# Fitting a nanobody to the helices of an NTF2 fold immunity protein

The surface this nanobody covers is mostly helical, with a little loop and strand at its edge, and it mixes small and hydrophobic side chains with charged ones. It belongs to an NTF2 fold immunity protein from Pseudomonadota. All structures and outcomes here are model predictions, so experiments might tell a different story.

Target sequence: MTPAERLTAFIADMLQWEVSLDEQRRAQKGAHDSSLIEQINKEAREKLGRIFSDHLSASAIATKAQSRLDLLNTGRPPEFAQQVLADTESHTGKTTYIETFREKGHLAPRRRYALVMENDEPKIDAVYAWRDSAGQWAKQDSI

Starting nanobody: QVQLQESGGGLVQPGGSLRLSCAASGTISSIFFMGWYRQAPGKERELVASIVDDGRIAYAESVEGRFTISRDNVKNTLYLQMNSLKPEDTAMYYCRDFLTGSWGQGTQVTVSS

The predicted pose of the binder on its target:
């Protein structure tokens, strides 16, 4: 699996997870059944955990995954409706960088993902957002 | 509903060894990400080592080569083997389950002559 294939699979899995969870939450909007909402969140968290296990480095899981696992945040439009720009692939040391782009109207439409090799597989290690005001990439605290 | 209990801390001289254990109980997911953190007096809690369900491991640079994280899936127990201990390793050590965000209560490790 190439780094670009890894990133593409991660973005696809996250998008599916995000859209599915949003759909389930909307279906329960008027139900006011706290045990059902807890079950939806529990299952969403477990699915997200599998996605992170498949695609993230061990370091990214340990330091950057918790906020997303806690909050289970979803967006409209979806945060992970992102286009992977494979032609932006670059290498610095042992790290591969690939950019993605989101539609106009998002605060930070340009992202850059860092990938590292673990057990001979590329894994996502960090994400950066382009900061127009600073003219530089800013590492995000959360994946 | 995961509950975590650390043990194995204590007082040890520089160059010595300790083995920490973290027993996990309650409703345990088939997917688990677990790790050890430490907090020295006056400092922020920092990652020491982590392990994911397929056995991949991350270490903090300061402990790499000296500490070994491992897991016993039968006993649902996470371990941290700490060798070549230094005074700088003195801290309260916590285990964490990342999927639920649960923390243990901690076990004190003190490295002092």
């Amino acid at each position: 699996m190439t780094p670009a294939e890894r990133l593409t699979a991660f973005i696809a899995d996250m998008l599916q997870w995000e859209v599915s969870l949003d759909e389930q939450r909307r279906a329960q909007k008027g139900a006011h059944d706290s045990s059902l909402i807890e079950q939806i969140n529990k299952e969403a968290r477990e699915k997200l955990g599998r996605i992170f296990s498949d695609h993230l480095s061990a370091s990214a899981i340990a330091t950057k995954a918790q906020s997303r696992l806690d909050l289970l945040n979803t967006g409209r439009p979806p945060e992970f409706a992102q286009q992977v720009l494979a032609d932006t692939e670059s290498h610095t040391g042992k790290t591969t960088y690939i950019e993605t782009f989101r539609e106009k109207g998002h605060l930070a439409p340009r992202r850059r993902y860092a990938l590292v090799m673990e057990n001979d597989e590329p894994k996502i290690d960090a994400v950066y957002a382009w900061r127009d005001s600073a003219g530089q990439w800013a590492k995000q605290d959360s994946i | 509903q995961v509950q975590l209990q650390e043990s194995g801390g204590g007082l040890v001289q520089p160059g010595g060894s300790l083995r920490l254990s973290c027993a996990a109980s309650g409703t345990i997911s088939s997917i688990f990400f677990m790790g050890w953190y430490r907090q020295a007096p006056g400092k922020e809690r920092e990652l020491v080592a982590s392990i994911v369900d397929d056995g991949r491991i991350a270490y903090a640079e300061s402990v790499e080569g000296r500490f070994t994280i491992s897991r016993d899936n039968v006993k649902n127990t996470l371990y941290l083997q700490m060798n070549s201990l230094k005074p700088e390793d003195t801290a309260m050590y916590y285990c964490r389950d990342f999927l639920t965000g649960s923390w243990g209560q901690g076990t004190q490790v003190t490295v002092s002559s």

Numbering runs sequentially along each chain, without an antibody scheme. Each trial modifies the current lead, initially the starting nanobody, and is compared with it.

## 1. What happens to affinity when Arg56Asn and Ala58Thr are introduced?

In the binder's CDR2 loop, Arg56 forms a salt bridge with target Glu118 and hydrogen bonds to the target backbone at Ser53 and Leu56. Binder Ala58 rests against the target's own Ala58 and Ser59.

Predicted affinity falls, and no reliable pose emerges. Short, neutral asparagine probably cannot replace arginine's links, though either substitution could be responsible.

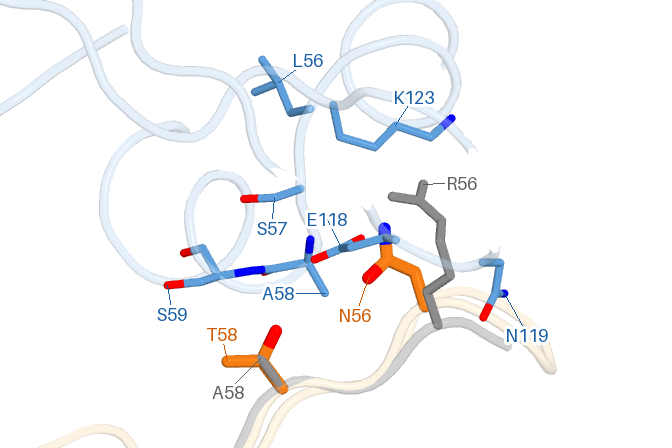
Arg56Asn and Ala58Thr overlaid on the lead's pose near target Ser59 and Glu118, with old side chains gray, new ones orange and target residues blue. Throughout, dashed lines are the polar contacts of just the one model drawn; the text goes by what most predictions agree on, which may be fewer bonds.

## 2. Do Val52Tyr, Arg96Gln and Gly101Arg improve binding, or are they a liability?

Val52 in CDR2 packs against target Ala58 and Ile61. In CDR3, Arg96 leans on target Gln66, which Gly101 only grazes.

They are a predicted liability. The binder's placement becomes uncertain, but tyrosine may be too bulky for valine's spot.

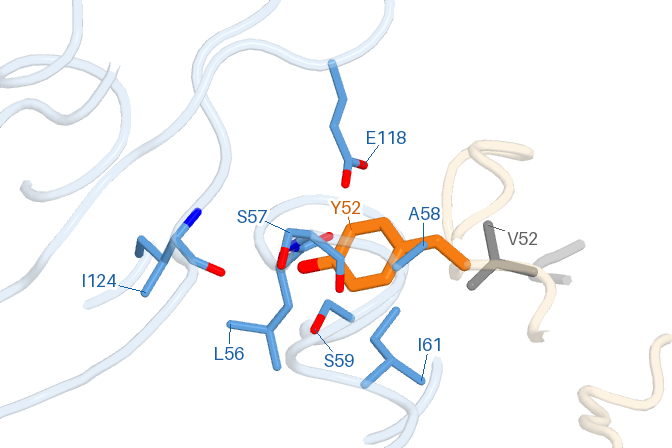
Val52Tyr overlaid on the lead's pose near target Ala58 and Ile61.

## 3. Is binding impaired by Phe33Pro and Arg56Lys?

Phe33 in CDR1 covers target Gly49, Ser53 and Ile61, while binder Arg56 pairs with target Glu118.

Yes, modelled binding is impaired, with no dependable pose. Proline gives up a broad ring, and lysine keeps the charge but may not reproduce arginine's hydrogen bonds.

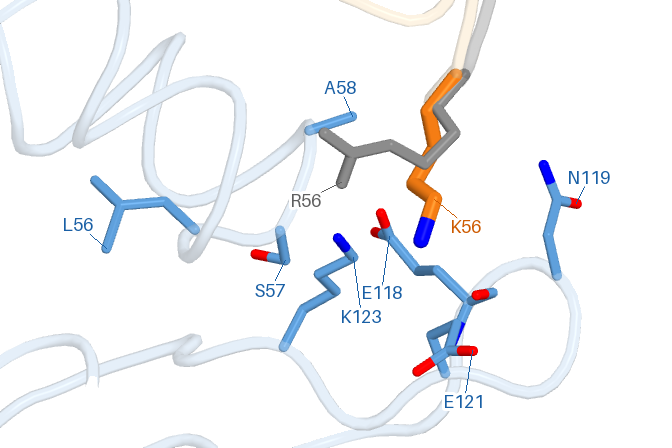
Arg56Lys overlaid on the lead's pose near target Glu118 and Lys123.

## 4. How does affinity respond to Arg56Tyr, Phe98Tyr and Gly101Asn?

Phe98 in CDR3 touches target Ala62, and its backbone hydrogen bonds to target Gln66. Binder Gly101 brushes that glutamine, and Arg56 supplies the salt bridge.

Computed affinity drops, and the new contacts are unresolved. Losing the positive charge opposite target Glu118 is one plausible cause.

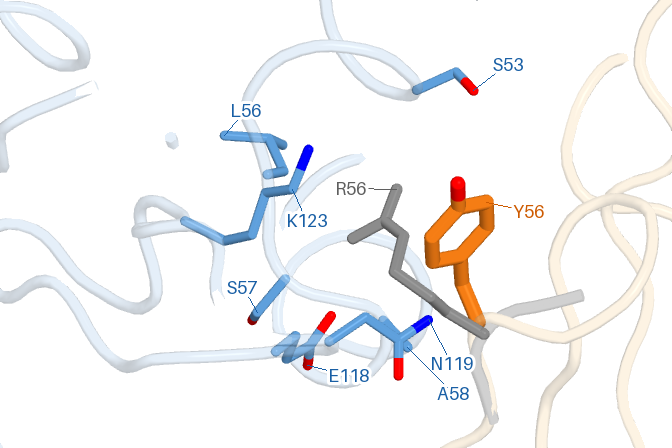
Arg56Tyr overlaid on the lead's pose near target Ser53 and Glu118.

## 5. Do Ser50Asp and Gly101Asn help binding or hinder it?

Both binder residues make only glancing contact, Ser50 in CDR2 with target Ala58 and Ala62, and Gly101 with target Gln66.

They are predicted to hinder it. There is no trustworthy pose to explain why, though aspartate might have to shed water beside alanines that cannot balance its charge.

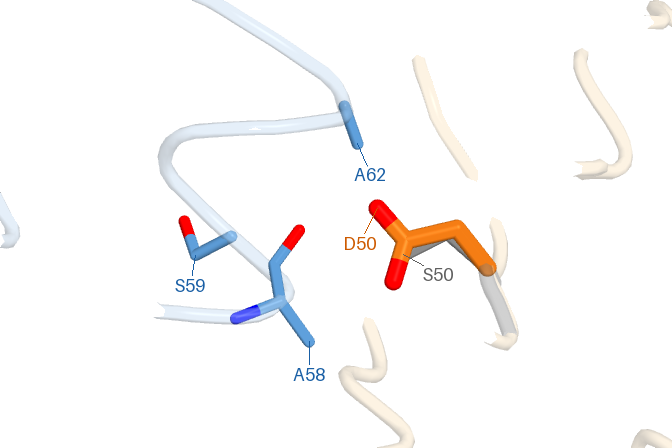
Ser50Asp overlaid on the lead's pose near target Ala58 and Ala62.

## 6. Is binding weakened by Ile31Tyr, Arg56Phe and Phe98Thr?

Ile31 in CDR1 lies against target Gly49 and Arg50. Binder Arg56 reaches target Glu118, and binder Phe98 meets target Ala62.

Yes, predicted binding weakens, and the pose is unclear. Phenylalanine's side chain can make none of arginine's polar links, a possible cost, although Arg56 is again not changed alone.

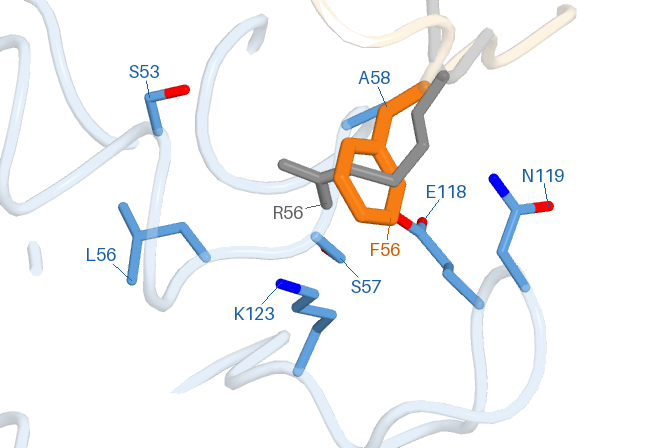
Arg56Phe overlaid on the lead's pose near target Leu56 and Glu118.

## 7. What happens to affinity with Ser29Asn and Ile31Thr?

In CDR1, Ser29 has no lasting target contact, while Ile31 sits on target Gly49 and Arg50.

Modelled affinity falls, without a settled pose. Smaller, more polar threonine may cover that stretch of helix less well.

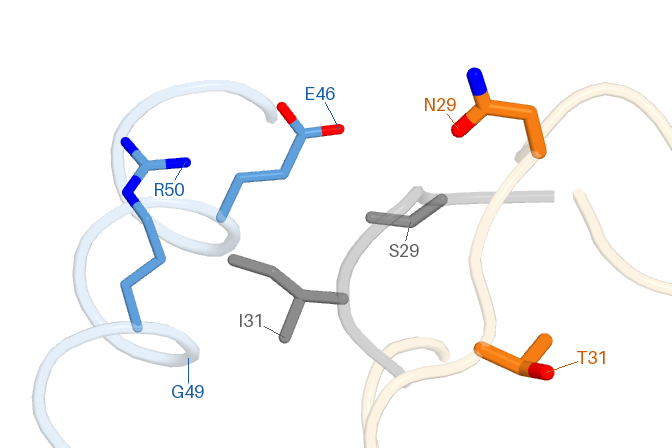
Ser29Asn and Ile31Thr overlaid on the lead's pose near target Glu46, Gly49 and Arg50.

## 8. Are Arg96Lys and Leu99Val an improvement or a liability?

These CDR3 residues both pack against long polar side chains, Arg96 against target Gln66 and Leu99 against target Arg45.

The pair is a computed liability, conservative as it looks. The new contacts are uncertain, but valine may fall short of the surface leucine reaches.

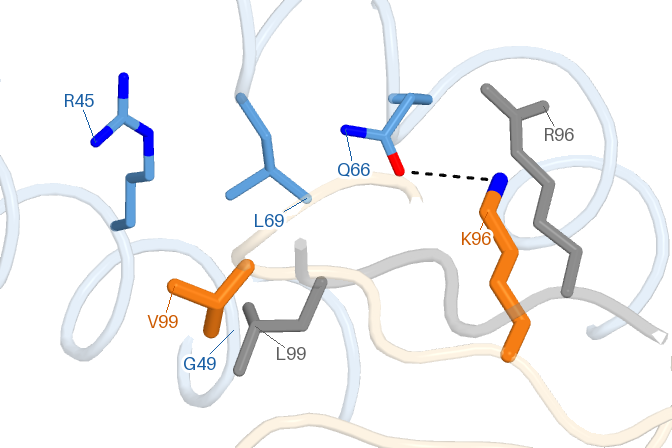
Arg96Lys and Leu99Val with target Arg45, Gln66 and Leu69.

## 9. Is binding impaired by Ser50Ala and Ala58Met?

Binder Ser50 skims target Ala58 and Ala62, and binder Ala58 contacts target Ala58 and Ser59.

Yes, it is predicted to suffer. Both substitutions make CDR2 more hydrophobic, but with no reliable pose, contacts do not explain the loss.

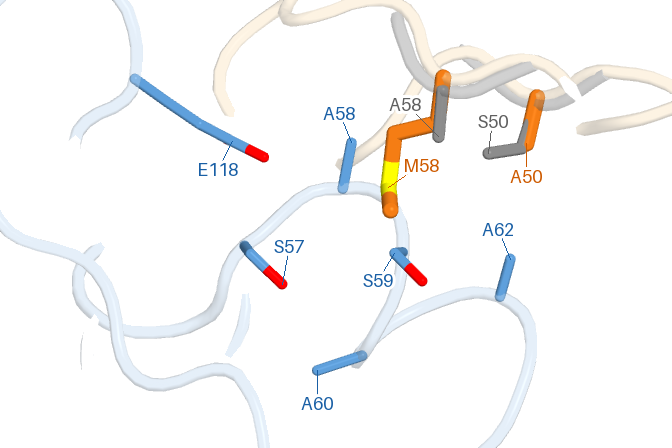
Ser50Ala and Ala58Met overlaid on the lead's pose near target Ala58, Ser59 and Ala62.

## 10. Where does affinity go with Asp53Pro and Leu99Val?

Asp53 in CDR2 hydrogen bonds to target Ser53, while binder Leu99 lies along target Arg45.

Expected affinity goes down, and the binder cannot be placed with confidence. Proline's side chain cannot make that hydrogen bond and may bend the loop, while valine again shortens position 99.

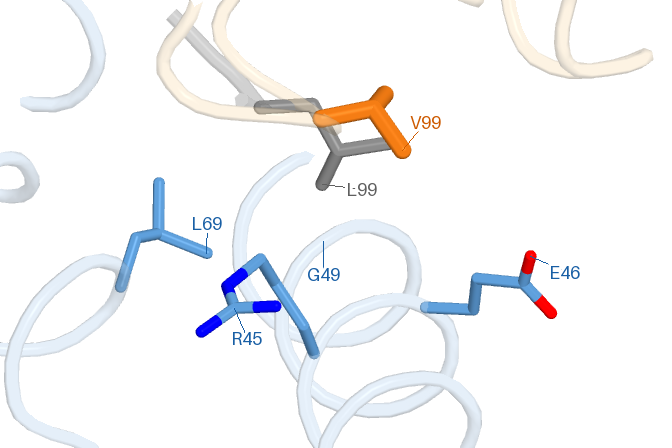
Leu99Val with target Arg45, Glu46 and Leu69.

## 11. Do Phe33Ser, Asp54Ser and Leu99Ile improve binding or set it back?

Binder Phe33 spans target Gly49, Ser53 and Ile61, and binder Leu99 meets target Arg45. Asp54 in CDR2 has no consistent partner.

They set predicted binding back, leaving the pose in doubt. As in trial 3, removing the ring at position 33 is a reasonable suspect.

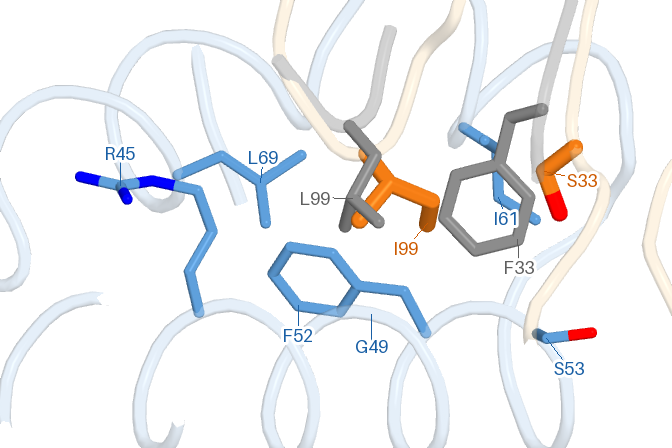
Phe33Ser and Leu99Ile with target Arg45, Gly49, Ser53 and Ile61.

## 12. Is binding impaired by Thr100Glu and Gly101His?

Both CDR3 residues sit at the fringe of the interface, just brushing target Gln66.

Yes, computed binding is impaired, so the starting nanobody remains the current lead. The substitutions add charge and bulk, but no clear pose shows what that costs.

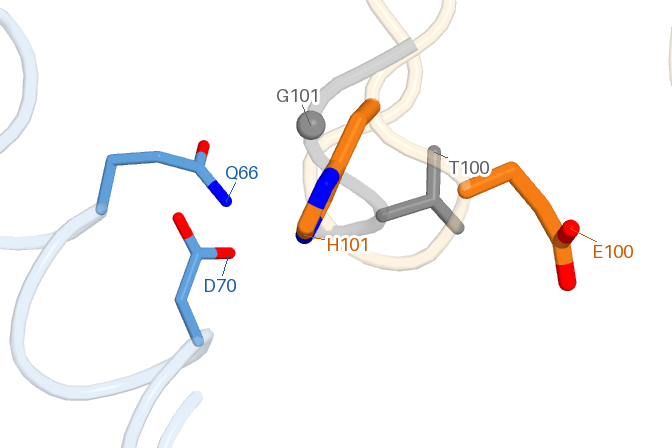
Thr100Glu and Gly101His with target Gln66 and Asp70.

## 13. What happens to affinity when Ser30Ile, Phe32Leu and Ala58Tyr are introduced?

Neither Ser30 nor Phe32 in CDR1 holds a steady target contact. Binder Ala58 offers only a methyl group to target Ala58 and Ser59.

Predicted affinity rises sharply, and this variant becomes the current lead. Binder Ile30 now packs against target Glu46, and binder Leu32 takes over target Gly49 and Arg50 from its neighbor Ile31. Binder Tyr58 lies on target Ser59 and Ala62.

Broader coverage of the helices probably explains the gain, though no single substitution can claim it. Since tyrosine fits at position 58, bulk alone there is unlikely to explain trials 1 and 9.

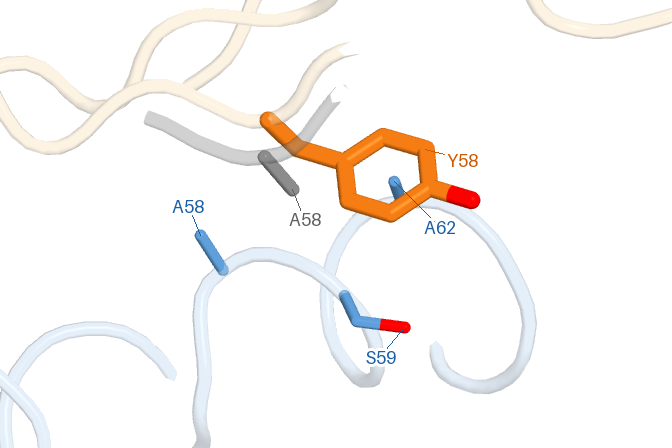
Ala58Tyr with target Ala58, Ser59 and Ala62.

## 14. Do Leu32Asp, Phe33Tyr and Val52Lys improve binding, or are they a liability?

In the current lead, Leu32 covers target Gly49 and Arg50, and Phe33 covers target Gly49, Ser53, Ile61 and Leu69. Binder Val52 also touches target Ile61.

They are a severe predicted liability, and the current lead stays. The binder adopts a different pose, in which its Asp32 forms a salt bridge with target Arg131 and a hydrogen bond with target Ser133. Binder Tyr33 meets target Leu107, and binder Lys52 finds no stable partner. Putting charges into a hydrophobic cluster probably makes the original site unfavorable.

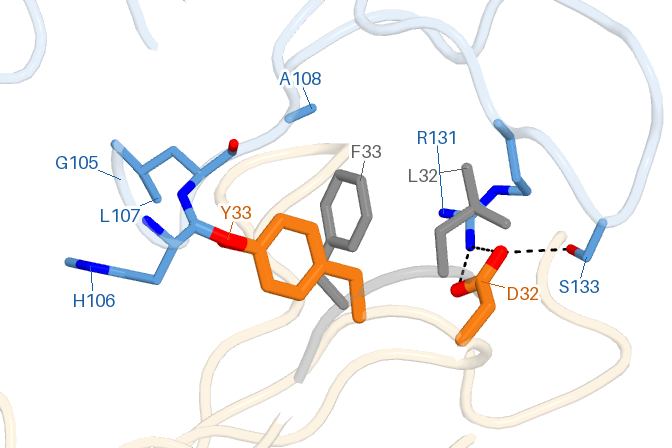
Leu32Asp and Phe33Tyr near target Leu107, Arg131 and Ser133, with the earlier binder overlaid on the variant's pose.

## 15. Is binding impaired by Ile57Thr and Phe98Leu?

Ile57 in CDR2 only grazes target Ala58. Binder Phe98 rests on target Ala62 and bonds through its backbone to target Gln66.

Not at all; predicted binding is greatly enhanced, and both substitutions are kept. Binder Thr57 still just grazes target Ala58. Binder Leu98 retains the backbone hydrogen bond but gives up the packing on target Ala62, and binder Arg96 no longer packs against target Gln66. These contacts do not explain the gain, and either substitution could be behind it.

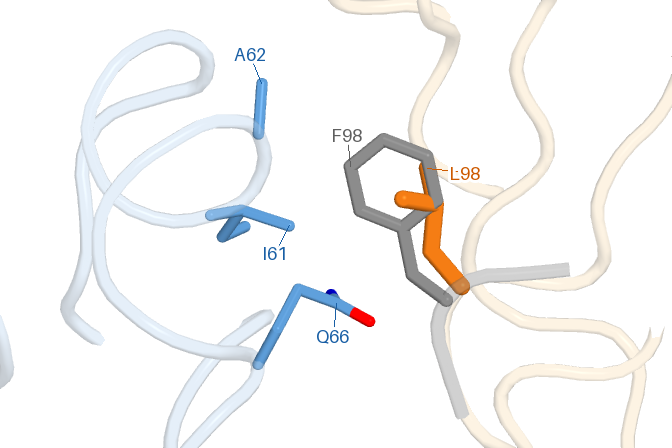
Phe98Leu with target Ile61, Ala62 and Gln66.

## What this target wants from a binder

The best design carries Ser30Ile, Phe32Leu, Ile57Thr, Ala58Tyr and Phe98Leu, and is predicted to bind far better than the start.

Final sequence: QVQLQESGGGLVQPGGSLRLSCAASGTISIILFMGWYRQAPGKERELVASIVDDGRTYYAESVEGRFTISRDNVKNTLYLQMNSLKPEDTAMYYCRDLLTGSWGQGTQVTVSS

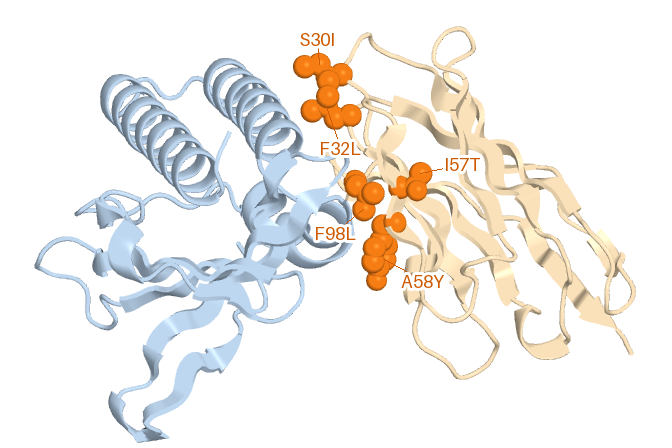
The final complex, with the target pale blue, the binder pale orange and the substituted side chains as orange spheres.

The predictions favor hydrophobic cover along the target's helices. In CDR1, that means aliphatic Ile30 and Leu32 against target Glu46, Gly49 and Arg50, with the ring of Phe33 reaching target Ile61 and Leu69. In CDR2, it means compact Val52 on target Ala58 and Ile61, and aromatic Tyr58 across target Ala58, Ser59, Ala62 and Thr63. Framework Leu47 also meets target Ala62, while Leu99 in CDR3 covers target Arg45, Glu46 and Leu69.

They also favor polar groups with specific partners. Binder Arg56 links target Glu118 and the nearby backbone, and binder Asp53 ends up with a salt bridge to target Arg50 as well as its hydrogen bond to target Ser53. Binder position 98 holds target Gln66 through its backbone and needs no ring, at least alongside Thr57.

Because every trial combines substitutions, the cautions are inferences. The predictions lean against replacing Arg56, removing the ring at binder position 33, swapping Leu99 for a beta-branched residue, enlarging Gly101, or placing charges at binder positions 32, 50 and 52.